The target is a flagellar biosynthesis/type III secretory pathway chaperone from Celerinatantimonas.

Target sequence: MLESLLTQQQQLLEKLMQALQEEQQVLAERNIDGINAIAQQKNILLEQLNENDHLIEAHPKRQLLTSEPQLIAKRKQLTKMLSVCQQANTINGRIIKASSEEVEKLAHQMNHLMQQTSMTYDKAGRQHTASRHGKSFKA

Starting nanobody, numbered sequentially like the target: QVQLVESGGGLVQAGGSLRLSCAASGIDISSLDMAWYRQDPGKQRALVARITSGGSTDYDDSVKGRFTISRDNAKNTVHLQMNSLKPEDTAVYYCNAYSYLRDRHYWGQGTQVTVSS

Predicted structure:
Amino acid sequence: MLESLLTQQQQLLEKLMQALQEEQQVLAERNIDGINAIAQQKNILLEQLNENDHLIEAHPKRQLLTSEPQLIAKRKQLTKMLSVCQQANTINGRIIKASSEEVEKLAHQMNHLMQQTSMTYDKAGRQHTASRHGKSFKA
Amino acid sequence: QVQLVESGGGLVQAGGSLRLSCAASGIDISSLDMAWYRQDPGKQRALVARITSGGSTDYDDSVKGRFTISRDNAKNTVHLQMNSLKPEDTAVYYCNAYSYLRDRHYWGQGTQVTVSS
Repeated sequence: MLESLLTQQQQLLEKLMQALQEEQQVLAERNIDGINAIAQQKNILLEQLNENDHLIEAHPKRQLLTSEPQLIAKRKQLTKMLSVCQQANTINGRIIKASSEEVEKLAHQMNHLMQQTSMTYDKAGRQHTASRHGKSFKA
Repeated sequence: QVQLVESGGGLVQAGGSLRLSCAASGIDISSLDMAWYRQDPGKQRALVARITSGGSTDYDDSVKGRFTISRDNAKNTVHLQMNSLKPEDTAVYYCNAYSYLRDRHYWGQGTQVTVSS
């Protein structure tokens, strides 16, 4: 029972590693549908990993994870695999953030140009009160 | 990232009471063993009270009958009710979680409890 839970955890981490590698590819391709599909897959895997974590931590024989040599080795393997996944996810998160920041910068620059154009047309001698237009950002 | 945040410490007169709280984030404590430790100046942390994931409790002899550890898994919190406080209870109190899968203790920042005579 405990050993099968550890095997299941390994399999989930392997799938998560694969999903993180695929995510890097869809990000490089700017494949919006692919990015959304991978994000959904990652969320499902993380939920399954968390659920399996709970089963392992609540297991009646969980103490063997710190006393039985074969289980100690497996636990250390899982910890290393999780660390690799965390590093890959951090890299992908930075790629996503940088891409969003570039799009946000362009939107800001275009909004500035549109406001400047609107003020030119709106200055037909009527607009001496403060302009009411503001920057509009949707979350 | 796992974070444990203690609160409820402070200055209290001997014979008084305090209730310490520990809020956890980044980890679900419902399956974990939780504990409160204390640290005196120049000494290592010492166990005060422990509560298992199943709700079984264990206490240091010096606090039995005066302190009560409890958990609220729905709010992801652990508490230490400290009654009949004595000057020797003065210490920094730390919340602790232990993960068998990680073979790792997680610690909060500590909260100072000071009992004046």

Every structure and every effect on binding described here comes from computation, not experiment.

The first variant makes the edit S99E in CDR3, where the serine hydrogen-bonds to target E57. Carrying S99E, the binder is predicted to bind worse than the starting design, which remains the template. The pose changes, and the glutamate finds no lasting partner. Repulsion between two carboxylates is the likely reason.

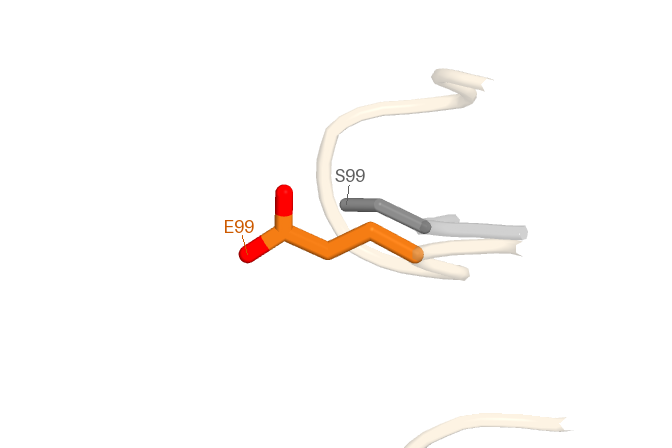
S99E, with the old binder laid onto the new pose, the old side chain gray and the new one orange; target residues, blue in these close-ups, are too distant to be drawn. Only one of the repeated predictions is pictured each time, with dashes for its possible hydrogen bonds; the text goes by what most predictions agree on, which may be fewer bonds.

L101H+R102D alters two CDR3 neighbors. L101 lies against target D53, I56 and E57, with a backbone hydrogen bond to E57, while R102 forms a salt bridge with target D53. What the pair does is sharply reduce predicted binding. No reliable pose emerges. A polar ring may suit the leucine's site poorly, and the aspartate would face a like charge.

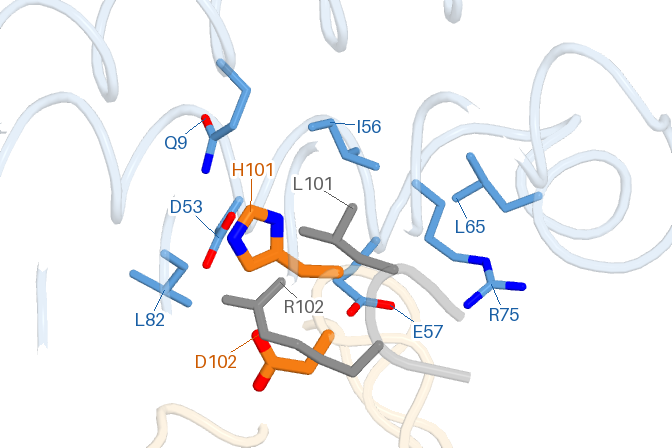
L101H+R102D laid onto the template's pose, near target D53, I56, E57 and L65.

Next comes L32F+Y98L+Y100L+R102G. L32 in CDR1 rests against target E57, and Y98 grazes target T66. Y100 covers target R62 and Q63 and bonds to E57 through its backbone, and R102 pairs with target D53. This variant loses much of its predicted affinity and cannot be placed with confidence. Lost ring packing, a lost charge pair or a looser loop could each contribute.

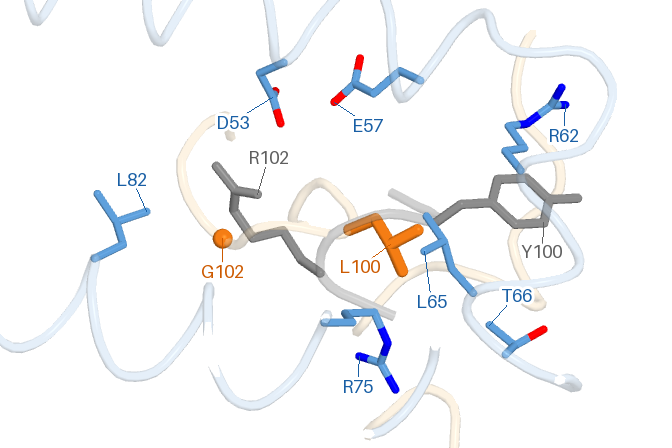
Y100L and R102G near target D53, E57, R62 and T66.

Y100W alone enlarges the ring that lies over target R62 and Q63. Carrying it, the modelled complex appears far less stable than the template's. The binder has no dependable placement, which suggests that an indole does not fit where the phenol does.

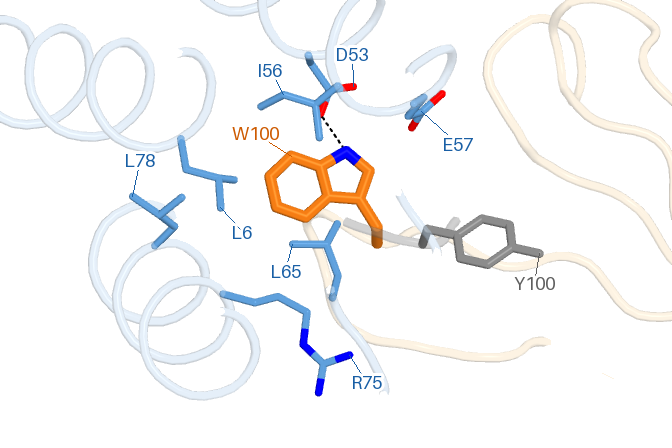
Y100W, with target D53, I56, E57 and L65.

In I27V+S30R+G54A+L101M, the old residues at 27 and 30 in CDR1 and 54 in CDR2 have no steady contact, while L101 meets target D53, I56 and E57. Carrying these edits, the binder is predicted to bind better, and it becomes the template.

R30 now lies against target H54 and hydrogen-bonds to it. M101 keeps the backbone bond to target E57 and trades contact with D53 for L65, a natural partner for a flexible nonpolar chain. V27 and A54 make no steady contact. Binder R102 adds a salt bridge to target E57, while D28, L32 and D103 lose some packing. R30 and M101 are plausible sources of the gain, though neither is isolated.

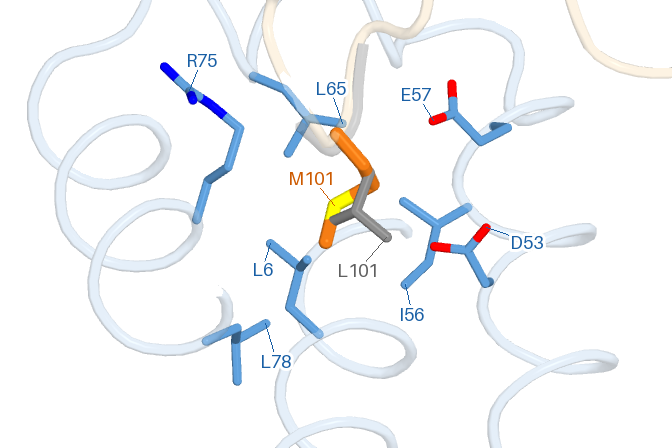
L101M among target L6, I56, E57, L65 and L78.

S31N+D33Y+S53R+Y100N spans all three loops. Binder S31 bonds to target H54 and touches E57, D33 and S53 make polar contacts with target R62, and Y100 lies over R62 and Q63. The net effect is a steep fall in predicted binding, with no trustworthy pose. Removing an acid and adding a base beside target R62 may be to blame, as may losing the ring at 100.

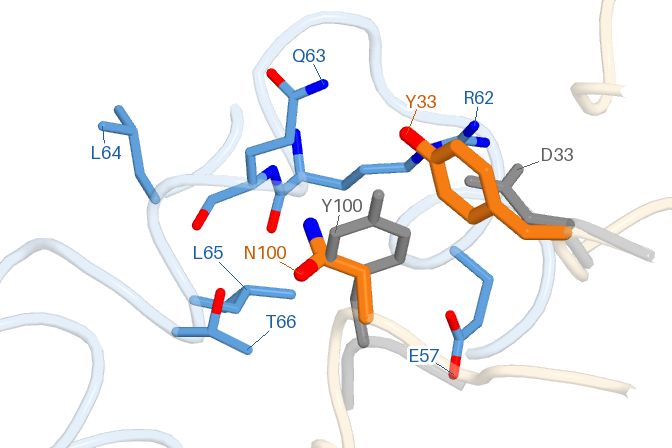
Y100N and D33Y laid onto the template's pose, near target E57, R62 and Q63.

S31N+Y100M+R102Y+D103H replaces the same serine and tyrosine, along with R102, salt-bridged to target D53 and E57, and D103, which touches target T66 and pairs with R75. This variant roughly keeps its predicted affinity, and the template stays.

N31 hydrogen-bonds to target N50, as does binder D28. M100 keeps the backbone bond and spreads across target R62, Q63, L65 and T66. Y102 bonds to target Q9 and D53 and reaches T79 and L82, whereas H103 only brushes R75. The new contacts seem to offset the lost salt bridges.

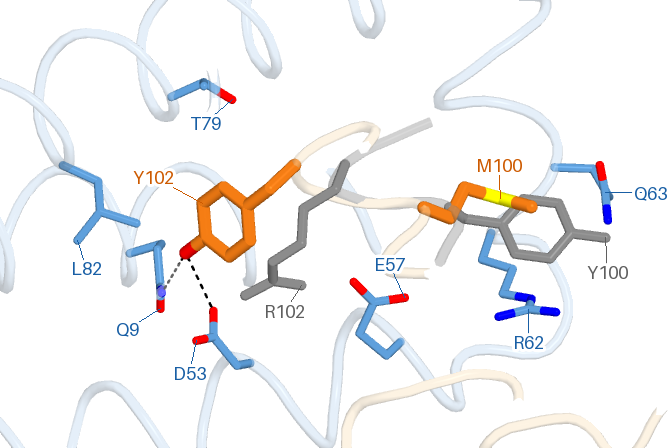
Y100M and R102Y with target Q9, D53, R62, Q63, T79 and L82.

D33A+S53Y+Y98F+R102S changes D33 and S53, both engaged with target R62, together with Y98 at the edge of target T66 and R102 between target D53 and E57. Carrying these edits, the modelled complex appears far less stable, and its pose is uncertain. Removing salt bridges in both CDR1 and CDR3 is a plausible cause.

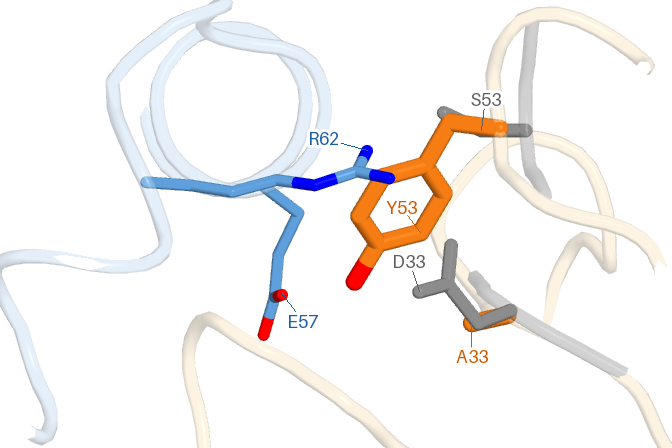
S53Y and D33A laid onto the template's pose, beside target E57 and R62.

S31N now comes alone, replacing the serine that bonds to target H54 and touches E57. Carrying it, the binder is predicted to bind far better and becomes the template.

In a shifted pose, N31 hydrogen-bonds to target N50 and D53 while lying against D53 and H54. Binder D28 gains a bond to target N50, R30 a backbone bond to target H54, and S53 a contact with target A58, although R102 loses its bridge to E57. An amide reaches farther than a hydroxyl and has separate donor and acceptor groups, which probably lets it span this polar stretch of helix. By inference, its companion edits in the two earlier variants cancelled or overwhelmed this benefit.

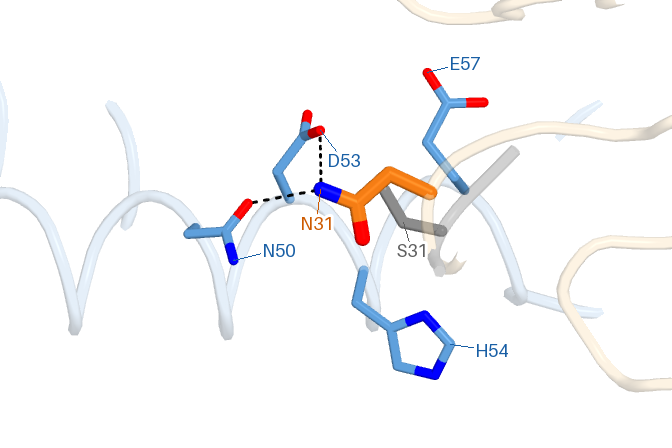
S31N with target N50, D53, H54 and E57, the old binder laid onto the new pose.

V27A+R102K changes a valine with no steady contact and an arginine that now only skims target R75 and L82. What the pair does, basically, is boost predicted binding, and both edits enter the template. The pose shifts, but A27 still has no steady partner and K102 merely grazes target R75 and T79. These contacts do not explain the gain.

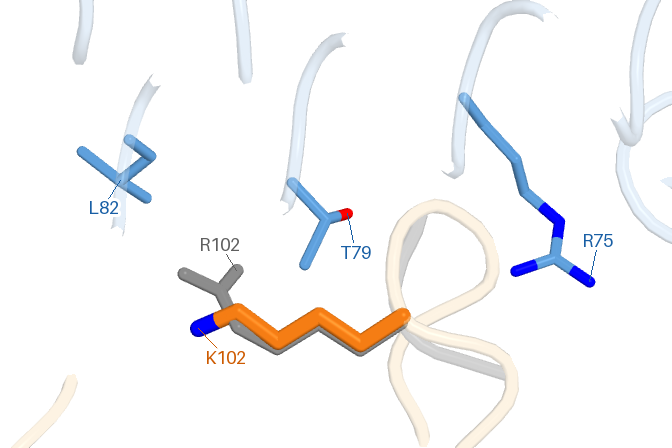
R102K near target R75, T79 and L82.

R30S+N31S restores the starting serines. In the template, R30 forms a salt bridge with target E51 and engages H54, while N31 bonds to target N50 and D53. The variant loses a great deal of predicted affinity. Both serines reach only target H54. Binder D28 also loses target N50, and binder S53 loses target H54 and E57, so the longer side chains appear to support their neighbors' contacts too.

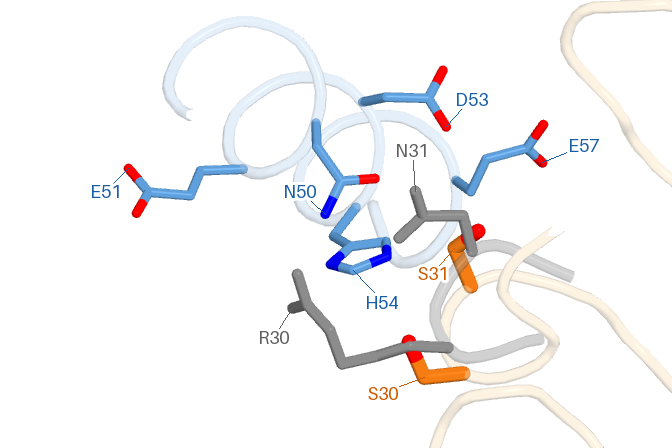
R30S+N31S with target N50, E51, D53, H54 and E57.

Y100S removes the ring from over target R62 and Q63. Carrying it, the modelled complex appears far less stable. S100 keeps the backbone bond to target E57 and even adds another hydrogen bond there, but the ring's packing is gone, the pose shifts, and binder S53 and M101 lose contacts. An exposed hydrogen bond seems a poor substitute for covered surface.

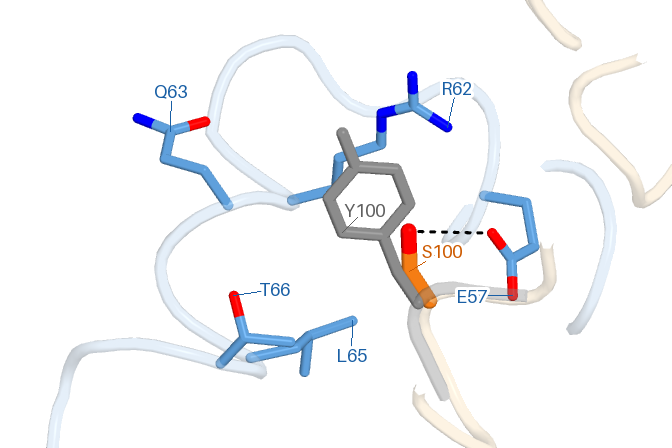
Y100S near target E57, R62, Q63, L65 and T66.

A54L enlarges the CDR2 alanine that now rests against target A58. Carrying it, the binder is predicted to bind far worse, and no credible pose is found. Two alanines can approach closely, and leucine probably needs more room than this arrangement offers.

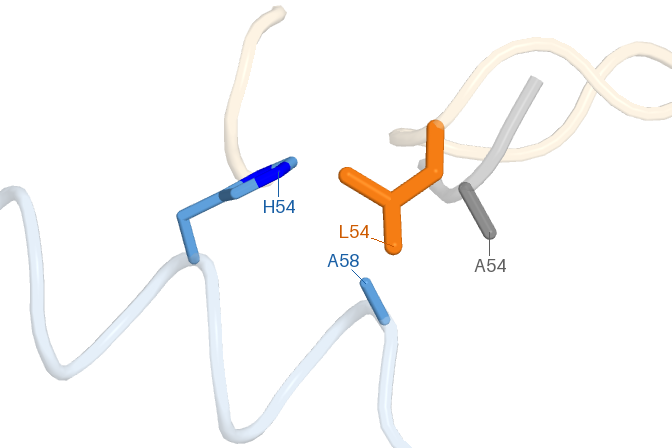
A54L laid onto the template's pose, beside target H54 and A58.

N31V replaces the amide bonded to target N50 and D53. What it does is cut predicted binding severely, leaving the placement unresolved. Valine is similar in size, but its branched hydrocarbon cannot make those hydrogen bonds, which likely explains the loss.

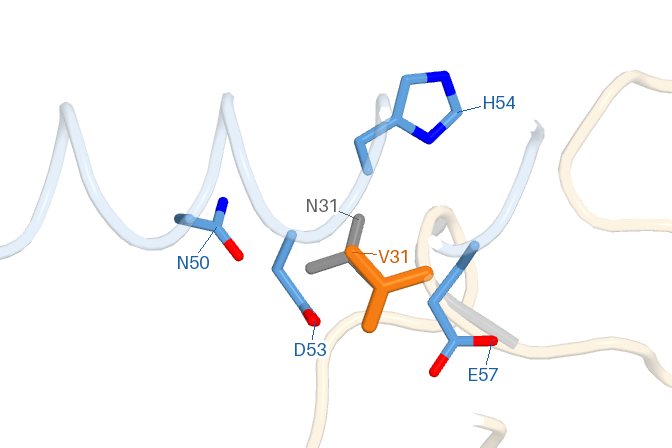
N31V laid onto the template's pose, facing target N50, D53, H54 and E57.

D28S+S99P+Y100Q+K102R alters D28, bonded to target N50; S99 and Y100, both bonded to target E57; and K102, lightly touching target R75 and T79. This variant loses much of its predicted affinity and has no reliable pose. Proline removes a hydroxyl and constrains the backbone, so it may distort CDR3, but the other edits could share the blame.

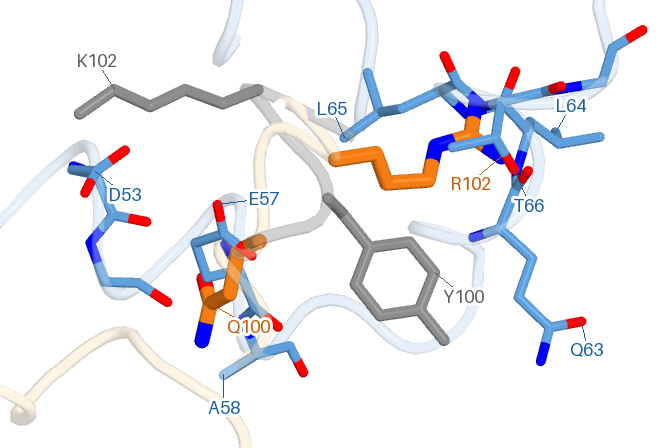
Y100Q and K102R laid onto the template's pose, near target D53, E57, Q63 and T66.

In D28E+T52D+A54Y+S99T, the old residues respectively bond to target N50, brush R62, rest on A58 and bond to E57. Carrying these edits, the modelled complex appears far less stable.

Locally, each looks reasonable. E28 and T99 keep their bonds, D52 pairs with target R62, and Y54 bonds to the backbone of target A58 and reaches P60. Yet the pose shifts, binder D33 loses its own bridge to R62, and binder S53 loses target H54 and E57. The new contacts may simply displace better ones.

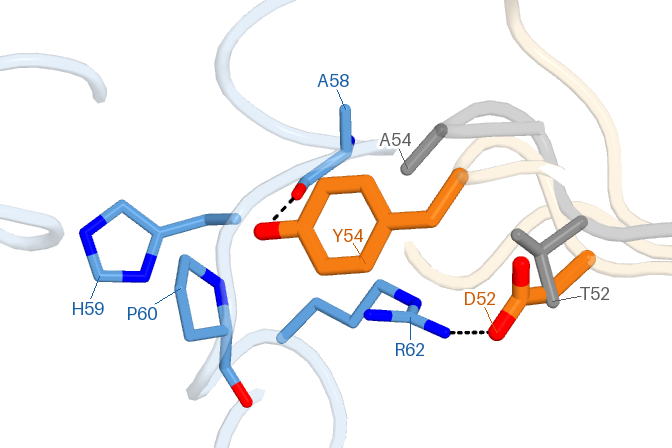
A54Y and T52D with target A58, H59, P60 and R62.

N31D+S53Y+M101L+D103E changes well-connected residues. N31 bonds to target N50 and D53, and S53 to target H54. M101 now nestles among target L6, I56, E57, L65, R75 and L78, and D103 pairs with target R75. Carrying these edits, the binder is predicted to bind far worse, without a convincing pose. D31 would put an acid beside target D53 and Y53 might crowd the helix, though neither is tested alone.

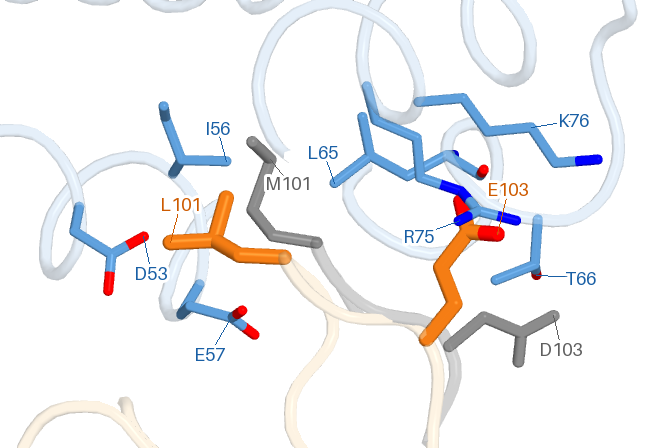
M101L and D103E laid onto the template's pose, near target I56, L65, T66 and R75.

D28E+Y100G+M101P+D103N edits the aspartates that engage target N50 and R75, along with Y100 and M101, which pack against the target and bond to its E57 through their backbones. The effect is a large drop in predicted binding, with the pose left uncertain. Glycine has no side chain to pack and proline no backbone NH to donate, so CDR3 probably loses much of its hold.

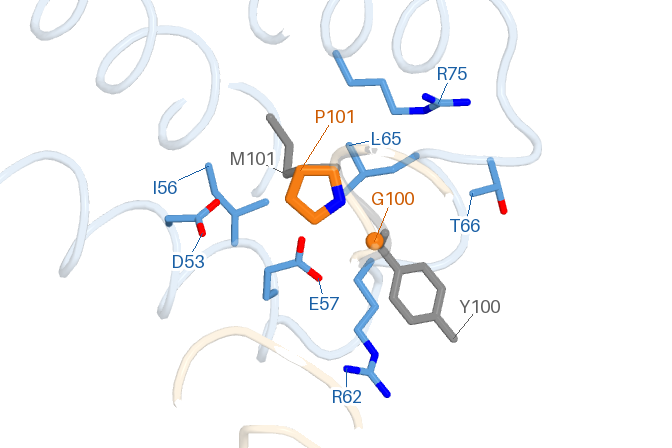
M101P and Y100G laid onto the template's pose, near target I56, E57, R62 and L65.

The best design overall carries I27A+S30R+S31N+G54A+L101M+R102K. Its interface is modelled with confidence, and it is predicted to bind far better than the start.

Final sequence: QVQLVESGGGLVQAGGSLRLSCAASGADIRNLDMAWYRQDPGKQRALVARITSAGSTDYDDSVKGRFTISRDNAKNTVHLQMNSLKPEDTAVYYCNAYSYMKDRHYWGQGTQVTVSS

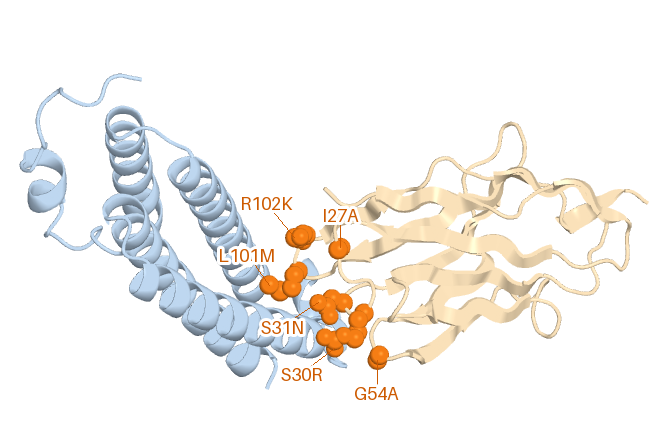
The final complex, with the target pale blue, the binder pale orange and the side chains that differ from the start as orange spheres.

The predictions favor a binder that meets the target's polar helix, from N50 to A58, with well-matched hydrogen bonds. The clearest preference is asparagine at binder position 31, spanning target N50 and D53, where serine and valine do much worse. Beside it, binder D28 bonds to target N50, and R30 engages target E51 and H54. CDR2 appears to need small side chains, with S53 and A54 close against the helix.

In CDR3, the predictions favor serine at 99 and the backbone bonds from 100 and 101 to target E57. Position 100 suits tyrosine over target R62 and Q63, with methionine tolerated in one combination but neither tryptophan nor serine. Methionine at 101 fills the largely nonpolar site around target L6, I56, L65 and L78. Aspartates at 33 and 103 complement target R62 and R75, although neither is tested alone, and position 102 ends up peripheral.

The modelled results argue against placing acids beside target D53 or E57, adding bulk at binder position 54, and, less directly, putting proline or glycine into the contacting stretch of CDR3.